Engineer: This site on a polyketide cyclase from Actinokineospora mixes greasy side chains with acidic and basic ones. How does a nanobody cover the hydrophobic surface without leaving the neighbouring charges short of partners?

The target sequence is MPAVPTHSATRFVPAPVGAVWPVVSEASRLPDWCSFADRVDVVSGSGVGQLRLARALLDGGRRQEVDQEVVEFEPGARVAWRQLAERVEDAPAPVRATGVVFRVVLAPEGDGTRVRFETSRTPVGLGNLLALHLFGGPRLTRTLDESLVRLTRSLA

The starting nanobody is EVQLVESGGGLVQPGGSLTLSCAASGSTLSKYDMAWYRQAPGKKRELVAGIDNKGSTEYMDSVKGRFTISRDNAKNSVYLQMNSLRAEDTAVYYCAALEFTRNFNYYLYWGQGTLVTVSS

Co-folded model of the target and the binder:
């Protein structure tokens, strides 16, 4: 398989790392800025190994759930979670990619924070590789950037 | 739920041309990315051409320059113009609508398919 593509967006947030970190690292705060979840609850644990349940309404009011696991957790610096099983209306969703990871990396910059929001995944088969690359990639990059815009506004 | 009906398949000689049509009902096509897939006997279904909801297009390498995908949102339809047809283009052709979810997964809605046979 080709190398797994990483999509990312980076923005300066005019808030110190100490103010940004709780918003990006706490499960219940993800909906404040991430555009792809309406609610995220902690199922168990903290730090690396924390299990989460993300919920959203899709177009047409269909209920989506995604299980998540925190896989990187460095306070004030980085957090990453992987997407596990997905369900829509309580039925398993199609598996188009595996190894789906989202990551937030913070770096102090002046009086604020440089925030990088990125994701990577491994498409399942060449058909899914082409479809995700052609249609999914541009959507994904735009959504990462829009999430950082929302993050900035939530801290202003 | 979107429903898709393909038409325009048939028997054509090598070097010939064919236009496939896909009419949508039950939903407005303009919100979907659209694609043509094909499946030859004994082979996996493969993406042939795609057109996003803004009109940007992509093609598999073997059909570039020969096939053109287009959409007419006013007619709720998508088309595949196939020129310079070859025997290896013989397949059942399927129209597909792609609905991306907020976590960047996607659902496919399929038509029933239309057979294209390229043969002397």
């Amino acid at each position: 398989m080709p190398a797994v593509p990483t999509h990312s967006a980076t923005r300066f947030v005019p808030a110190p790392v100490g103010a940004v970190w709780p918003v990006v690292s706490e499960a219940s705060r993800l909906p404040d800025w991430c555009s792809f979840a309406d609610r995220v609850d902690v199922v168990s644990g903290s730090g690396v190994g924390q299990l989460r349940l993300a919920r959203a309404l899709l177009d047409g009011g269909r209920r989506q759930e995604v299980d998540q696991e925190v896989v990187e957790f460095e306070p004030g610096a980085r957090v990453a979670w992987r997407q596990l099983a997905e369900r829509v209306e309580d039925a398993p969703a199609p598996v188009r990619a595996t190894g789906v990871v989202f990551r937030v990396v913070l770096a102090p910059e002046g009086d604020g924070t440089r925030v990088r929001f990125e994701t990577s995944r491994t498409p399942v088969g060449l058909g899914n590789l082409l479809a995700l690359h052609l249609f999914g990639g541009p959507r994904l990059t735009r959504t990462l950037d829009e999430s950082l815009v929302r993050l900035t506004r939530s801290l202003a | 739920e979107v429903q898709l009906v393909e038409s325009g398949g048939g028997l054509v000689q090598p070097g010939g041309s064919l236009t496939l049509s896909c009419a949508a009902s039950g939903s407005t096509l303009s919100k979907y990315d659209m694609a043509w897939y094909r499946q030859a006997p004994g082979k996996k279904r493969e993406l042939v051409a795609g057109i996003d909801n803004k009109g940007s297009t992509e093609y598999m390498d073997s059909v570039k320059g020969r096939f053109t995908i287009s959409r007419d949102n006013a007619k709720n339809s998508v088309y595949l113009q196939m020129n310079s047809l070859r025997a290896e283009d013989t397949a059942v052709y399927y129209c597909a609508a792609l609905e991306f979810t907020r976590n960047f997964n996607y659902y496919l809605y399929w038509g029933q398919g239309t057979l294209v046979t390229v043969s002397s």

Analyst: The structures and the changes in binding are all predictions, and none is a measurement. Numbering runs sequentially along each chain, without an antibody scheme. Each variant is compared with the parent sequence, the best nanobody up to that point.

Engineer: In the nanobody's CDR3, Y106 rests against target R96 and A131 and hydrogen-bonds to N128, while its backbone bonds to R96. What does Y106Q do?

Analyst: It is predicted to weaken binding sharply, and no reliable bound arrangement emerges. Glutamine can still form hydrogen bonds, so the missing aromatic ring is the likely problem.

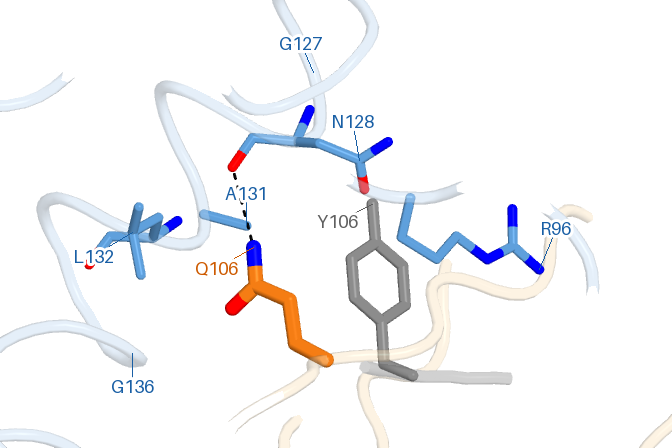
Y106Q is shown with the old side chain in gray, the new one in orange and target residues, including R96, N128 and A131, in blue. These views use one predicted model apiece and draw its polar contacts as dashes; only those that persist from model to model count as bonds in the text.

Engineer: What about F100S with N105Y? F100 lies on target F135, G136 and R139, and N105 hydrogen-bonds to target E86 and the P94 backbone.

Analyst: Predicted binding is about the same, so the parent sequence stays. The nanobody shifts: S100 makes a backbone hydrogen bond with target D59, and Y105 keeps the E86 bond while leaning on R96 and A97. Nanobody Y37 also reaches target G127 and L130. These gains may offset the lost phenylalanine packing.

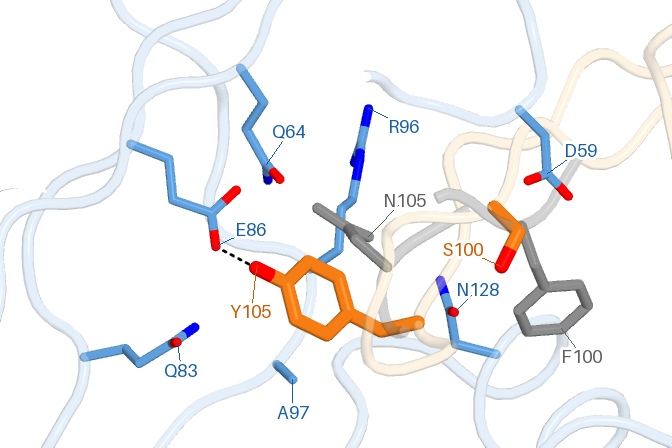
F100S and N105Y appear with target D59, E86, R96 and A97.

Engineer: Nanobody R102 forms a salt bridge with target D38, touches F36 and L58, and bonds to the S35 and L57 backbones. Suppose R102P comes with Y106H, at the tyrosine beside target A131.

Analyst: The pair is predicted to weaken binding greatly, leaving no trustworthy complex. Proline may distort the loop and histidine may replace tyrosine poorly, but their effects cannot be separated.

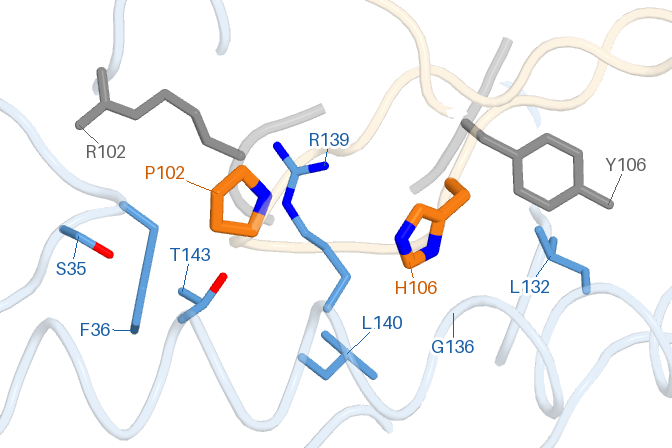
R102P and Y106H are drawn with target S35, F36, L132 and L140.

Engineer: In CDR2, N53 grazes target R139, and K54 sits near the like charge of target R142. How do N53D and K54R fare?

Analyst: Together they are predicted to strengthen binding, and both enter the parent sequence. D53 only brushes the two arginines, but its negative charge plausibly suits them. R54 now lies against R142, although the like charges remain close. Nanobody T101 also gains a hydrogen bond to target E86. Neither mutation can take the credit alone.

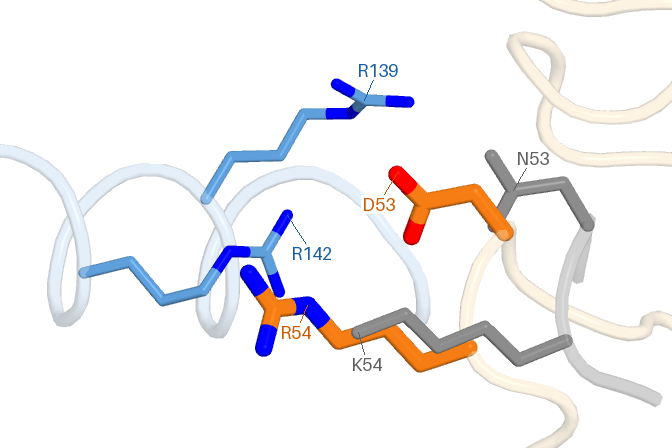
N53D and K54R are shown beside target R139 and R142.

Engineer: Take D52Y, E99H, F100N and Y109W together. E99 pairs with target R62, F100 covers the helix around target F135, and D52 and Y109 just skim F135 and R62, respectively.

Analyst: This variant is predicted to weaken binding severely. With no dependable placement, there are no new contacts to interpret. Losing a salt bridge and an aromatic contact at once may be too much.

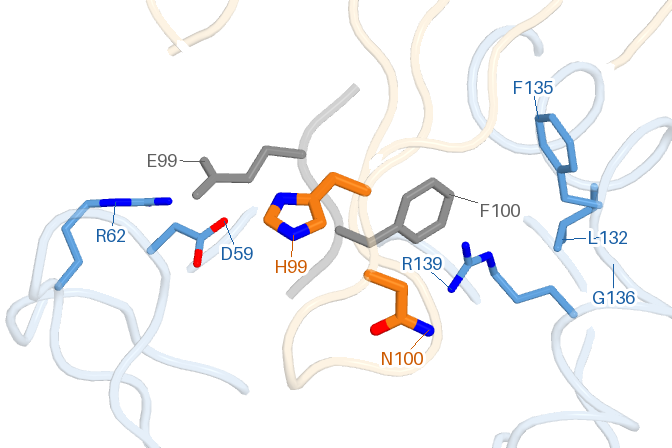
E99H and F100N appear with target R62, F135, G136 and R139.

Engineer: And K31N, D52S, F100W and N103S? K31 and D52 lightly touch target R139 and F135, with F100 on the same helix. N103 contacts target V66 and bonds to Q83 and E86.

Analyst: The set is predicted to strengthen binding, and all four carry forward. The N31 backbone bonds to target R139, S52 settles against F135, and S103 bonds to Q64 and E86. W100 keeps the phenylalanine's partners. Its broader ring may cover the helix better, though the gain belongs to the group.

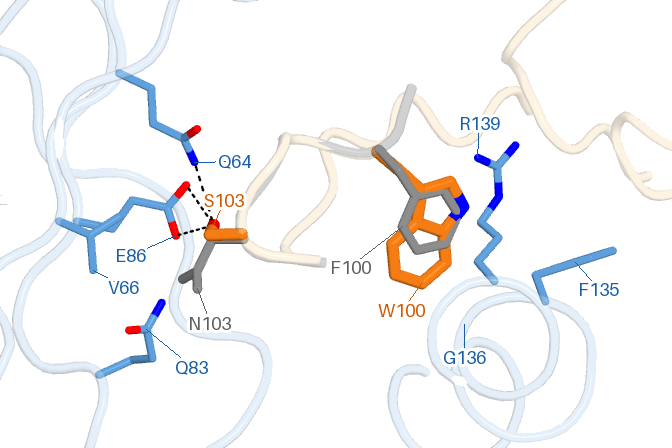
F100W and N103S are drawn with target Q64, E86, F135 and R139.

Engineer: D33 in CDR1 touches target F135 and forms a salt bridge with R139. What happens with D33E?

Analyst: It is predicted to weaken binding. E33 retains both contacts, but nanobody L98 and W100 lose target F135, and N31 loses its bond to R139. The extra methylene probably displaces its neighbours, so keeping the charge is not enough.

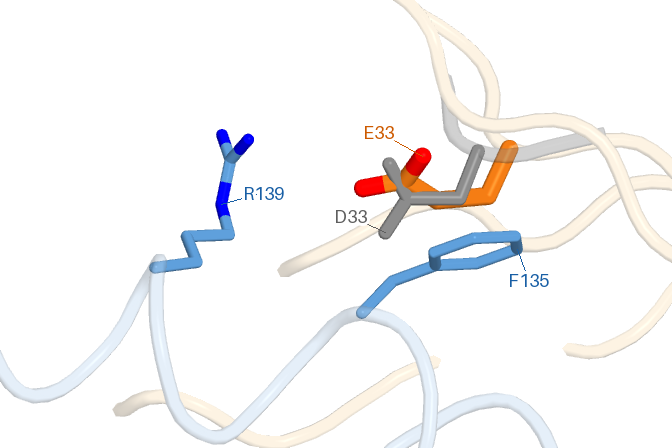
D33E is shown with target F135 and R139.

Engineer: What of N31W with R102G? N31 holds target R139 through its backbone, while R102 spans target S35, F36, D38 and A56 through L58.

Analyst: These mutations are predicted to weaken binding. W31 keeps the backbone bond, but G102 scarcely reaches the target. Nanobody S27 and Y32 gain bonds to target D59, apparently without compensating. The space vacated by arginine is a likely cost, though W31 may contribute.

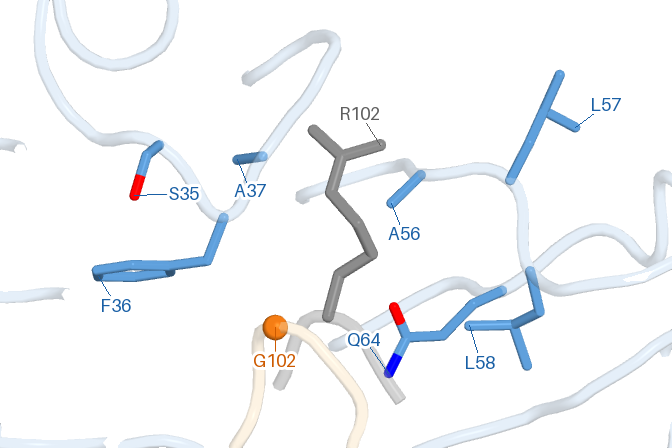
R102G appears among target S35, F36, A56, L57 and L58.

Engineer: How about R102N alone, replacing that same arginine and its bridge to target D38?

Analyst: Predicted binding is essentially unchanged, and the parent sequence keeps arginine. N102 gives up the salt bridge and backbone bonds but still nestles against target F36, A56 and L58, while nanobody S103 gains a backbone bond to target R121. Filling this space may matter more than carrying a charge.

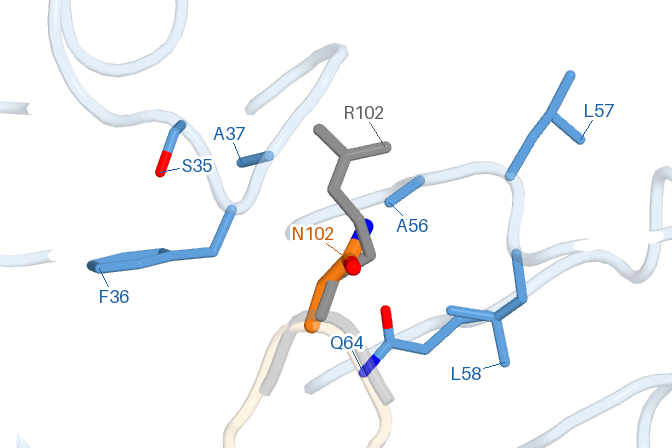
R102N is drawn with target F36, A56 and L58.

Engineer: Consider T101Y, R102H, F104D and N105Y. T101 and N105 both bond to target E86, R102 pairs with D38, and F104 sits among target F36, R139, L140 and T143.

Analyst: The combination is predicted to weaken binding drastically, with no credible bound structure. Putting aspartate into a largely hydrophobic pocket is a plausible cause, because burying a charge costs its hydration, but three other mutations accompany it.

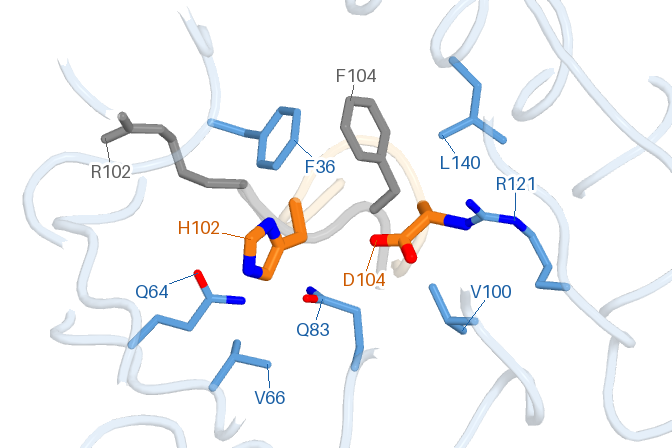
R102H and F104D are shown with target F36, Q64, R121 and L140.

Engineer: What if D33Y replaces the acid paired with target R139, and N105Q lengthens the amide bonded to target E86 and P94?

Analyst: That is predicted to weaken binding. Y33 touches target F135 and R139 without a salt bridge. Q105 still contacts E86, but its hydrogen bonds move to the target backbone at R96 and A97. The lost charge pair could explain the decline, as could the rearranged loop contacts.

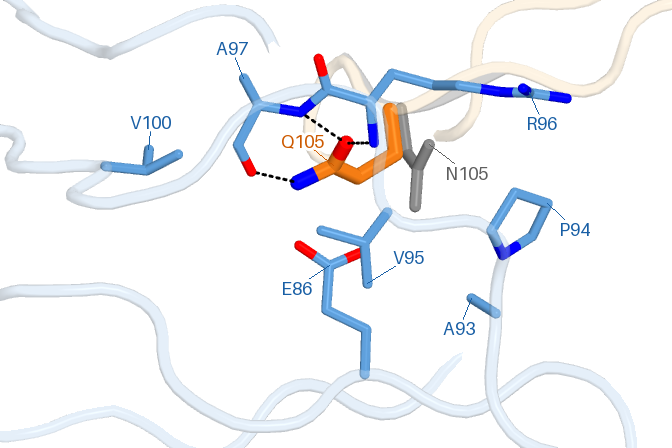
N105Q appears with target E86, P94, R96 and A97.

Engineer: E99 bridges to target R62, and Y106 hydrogen-bonds to target N128. What follows from E99R and Y106F?

Analyst: They are predicted to weaken binding. R99 finds another salt bridge, with target D59, and F106 lies against R96, N128, A131 and L132 without the N128 bond. Nanobody N31 and T101 each lose a hydrogen bond too, so the new contacts seem not to repay the polar ones surrendered.

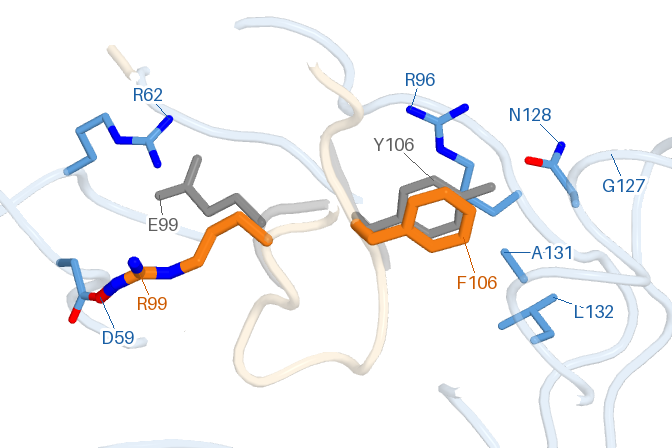
E99R and Y106F are drawn with target D59, R62, R96 and N128.

Engineer: Nanobody L98 leans on target F135. What does L98Y bring?

Analyst: It is predicted to strengthen binding greatly, and it joins the parent sequence. Y98 reaches target A131 as well as F135, and the nanobody's framework residue L47 gains contact with target L130 and L134. The larger ring probably completes a hydrophobic patch along the helix. Here the effect traces to a single mutation.

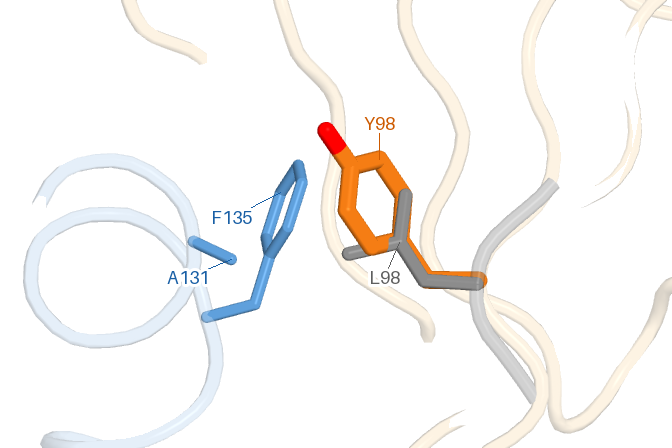
L98Y is shown beside target A131 and F135.

Engineer: How about D33P, D53N, S103N and F104T? In this parent sequence D53 bridges to target R139 and R142, and D33 to R139. S103 bonds to target Q64 and E86, and F104 fills the pocket by F36.

Analyst: This set is predicted to weaken binding by a wide margin. P33 keeps only target F135, N53 has no stable contact, and T104 touches just G136 and L140. N103 bonds to target E86 and R121. Removing both acids while shrinking the pocket residue is the likely burden.

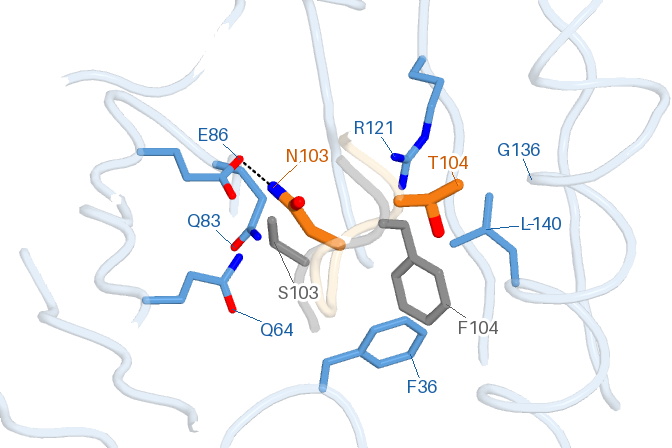
S103N and F104T appear with target F36, E86, R121 and L140.

Engineer: Suppose D53N, at that same arginine-binding acid, comes with W100F, F104I and Y107F. W100 covers target F135, F104 occupies the pocket, and Y107 rests on target V88 and P94.

Analyst: Binding is predicted to hold roughly steady, and none is adopted. N53 loses the salt bridges, but F100 and F107 keep their predecessors' partners, and I104 still touches target F36, R139 and L140. This suggests that hydrophobic replacements are tolerated and that the charge at 53 is dispensable in this combination.

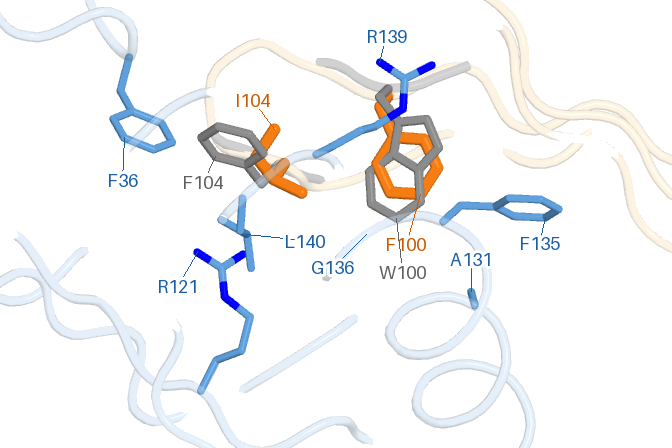
W100F and F104I are drawn with target F36, F135, R139 and L140.

Engineer: What about D33R, S52I, R102Y and Y107F? D33 and R102 pair with target R139 and D38, S52 touches F135, and Y107 contacts V88 and P94.

Analyst: The variant is predicted to weaken binding heavily. R33 puts a positive charge near target R139 and R142, and Y102 retains only F36. I52 and F107 keep their packing and extend it. Repulsion at 33 and a poor fit at 102 are the likeliest causes, though neither is isolated.

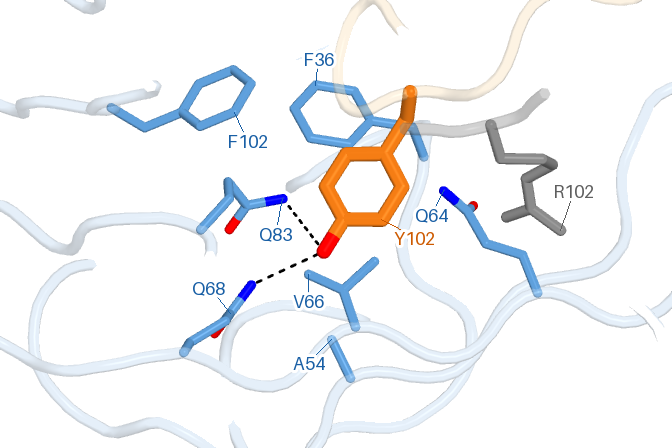
R102Y is shown with target F36, Q64, V66 and Q83.

Engineer: And S103N alone, restoring asparagine where serine bonds to target Q64 and E86?

Analyst: No appreciable change in binding is predicted, so serine stays. N103 bonds to target Q83 and E86 and touches V66. Either small polar residue appears adequate, perhaps because both reach E86.

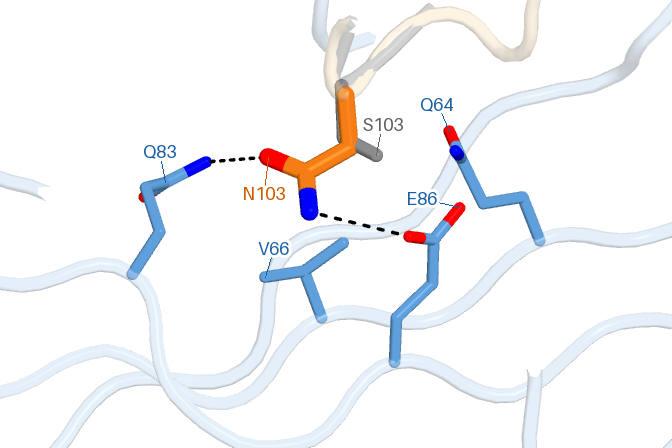
S103N appears with target Q64, V66, Q83 and E86.

Engineer: Which design comes out best overall?

Analyst: The one carrying K31N, D52S, N53D, K54R, L98Y, F100W and N103S. Together these are predicted to strengthen binding greatly over the start, and the interface is modelled with confidence.

Its sequence is EVQLVESGGGLVQPGGSLTLSCAASGSTLSNYDMAWYRQAPGKKRELVAGISDRGSTEYMDSVKGRFTISRDNAKNSVYLQMNSLRAEDTAVYYCAAYEWTRSFNYYLYWGQGTLVTVSS

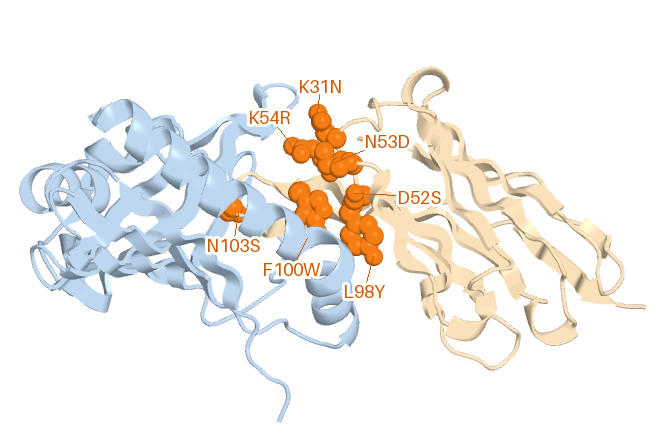
The whole final complex shows the target in pale blue and the nanobody in pale orange, with side chains that differ from the start as orange spheres.

Engineer: So what does this target want from a binder?

Analyst: The predictions favor aromatic cover on the target helix around F135, from tyrosine at nanobody position 98 and tryptophan or phenylalanine at 100, supported by framework L47. They favor a short acid at 33 facing target R139, tyrosine at 106 and a sizeable hydrophobic residue at 104. Position 102 accepts arginine or asparagine, and 103 serine or asparagine. Keeping E99 opposite target R62 also looks preferable.

They argue against lengthening nanobody D33 or replacing Y106 with glutamine. Less certainly, because the evidence comes from combined mutations, they discourage removing or reversing the charge at 33, putting glycine, proline or an aromatic ring at 102, and placing a small polar or acidic side chain at 104.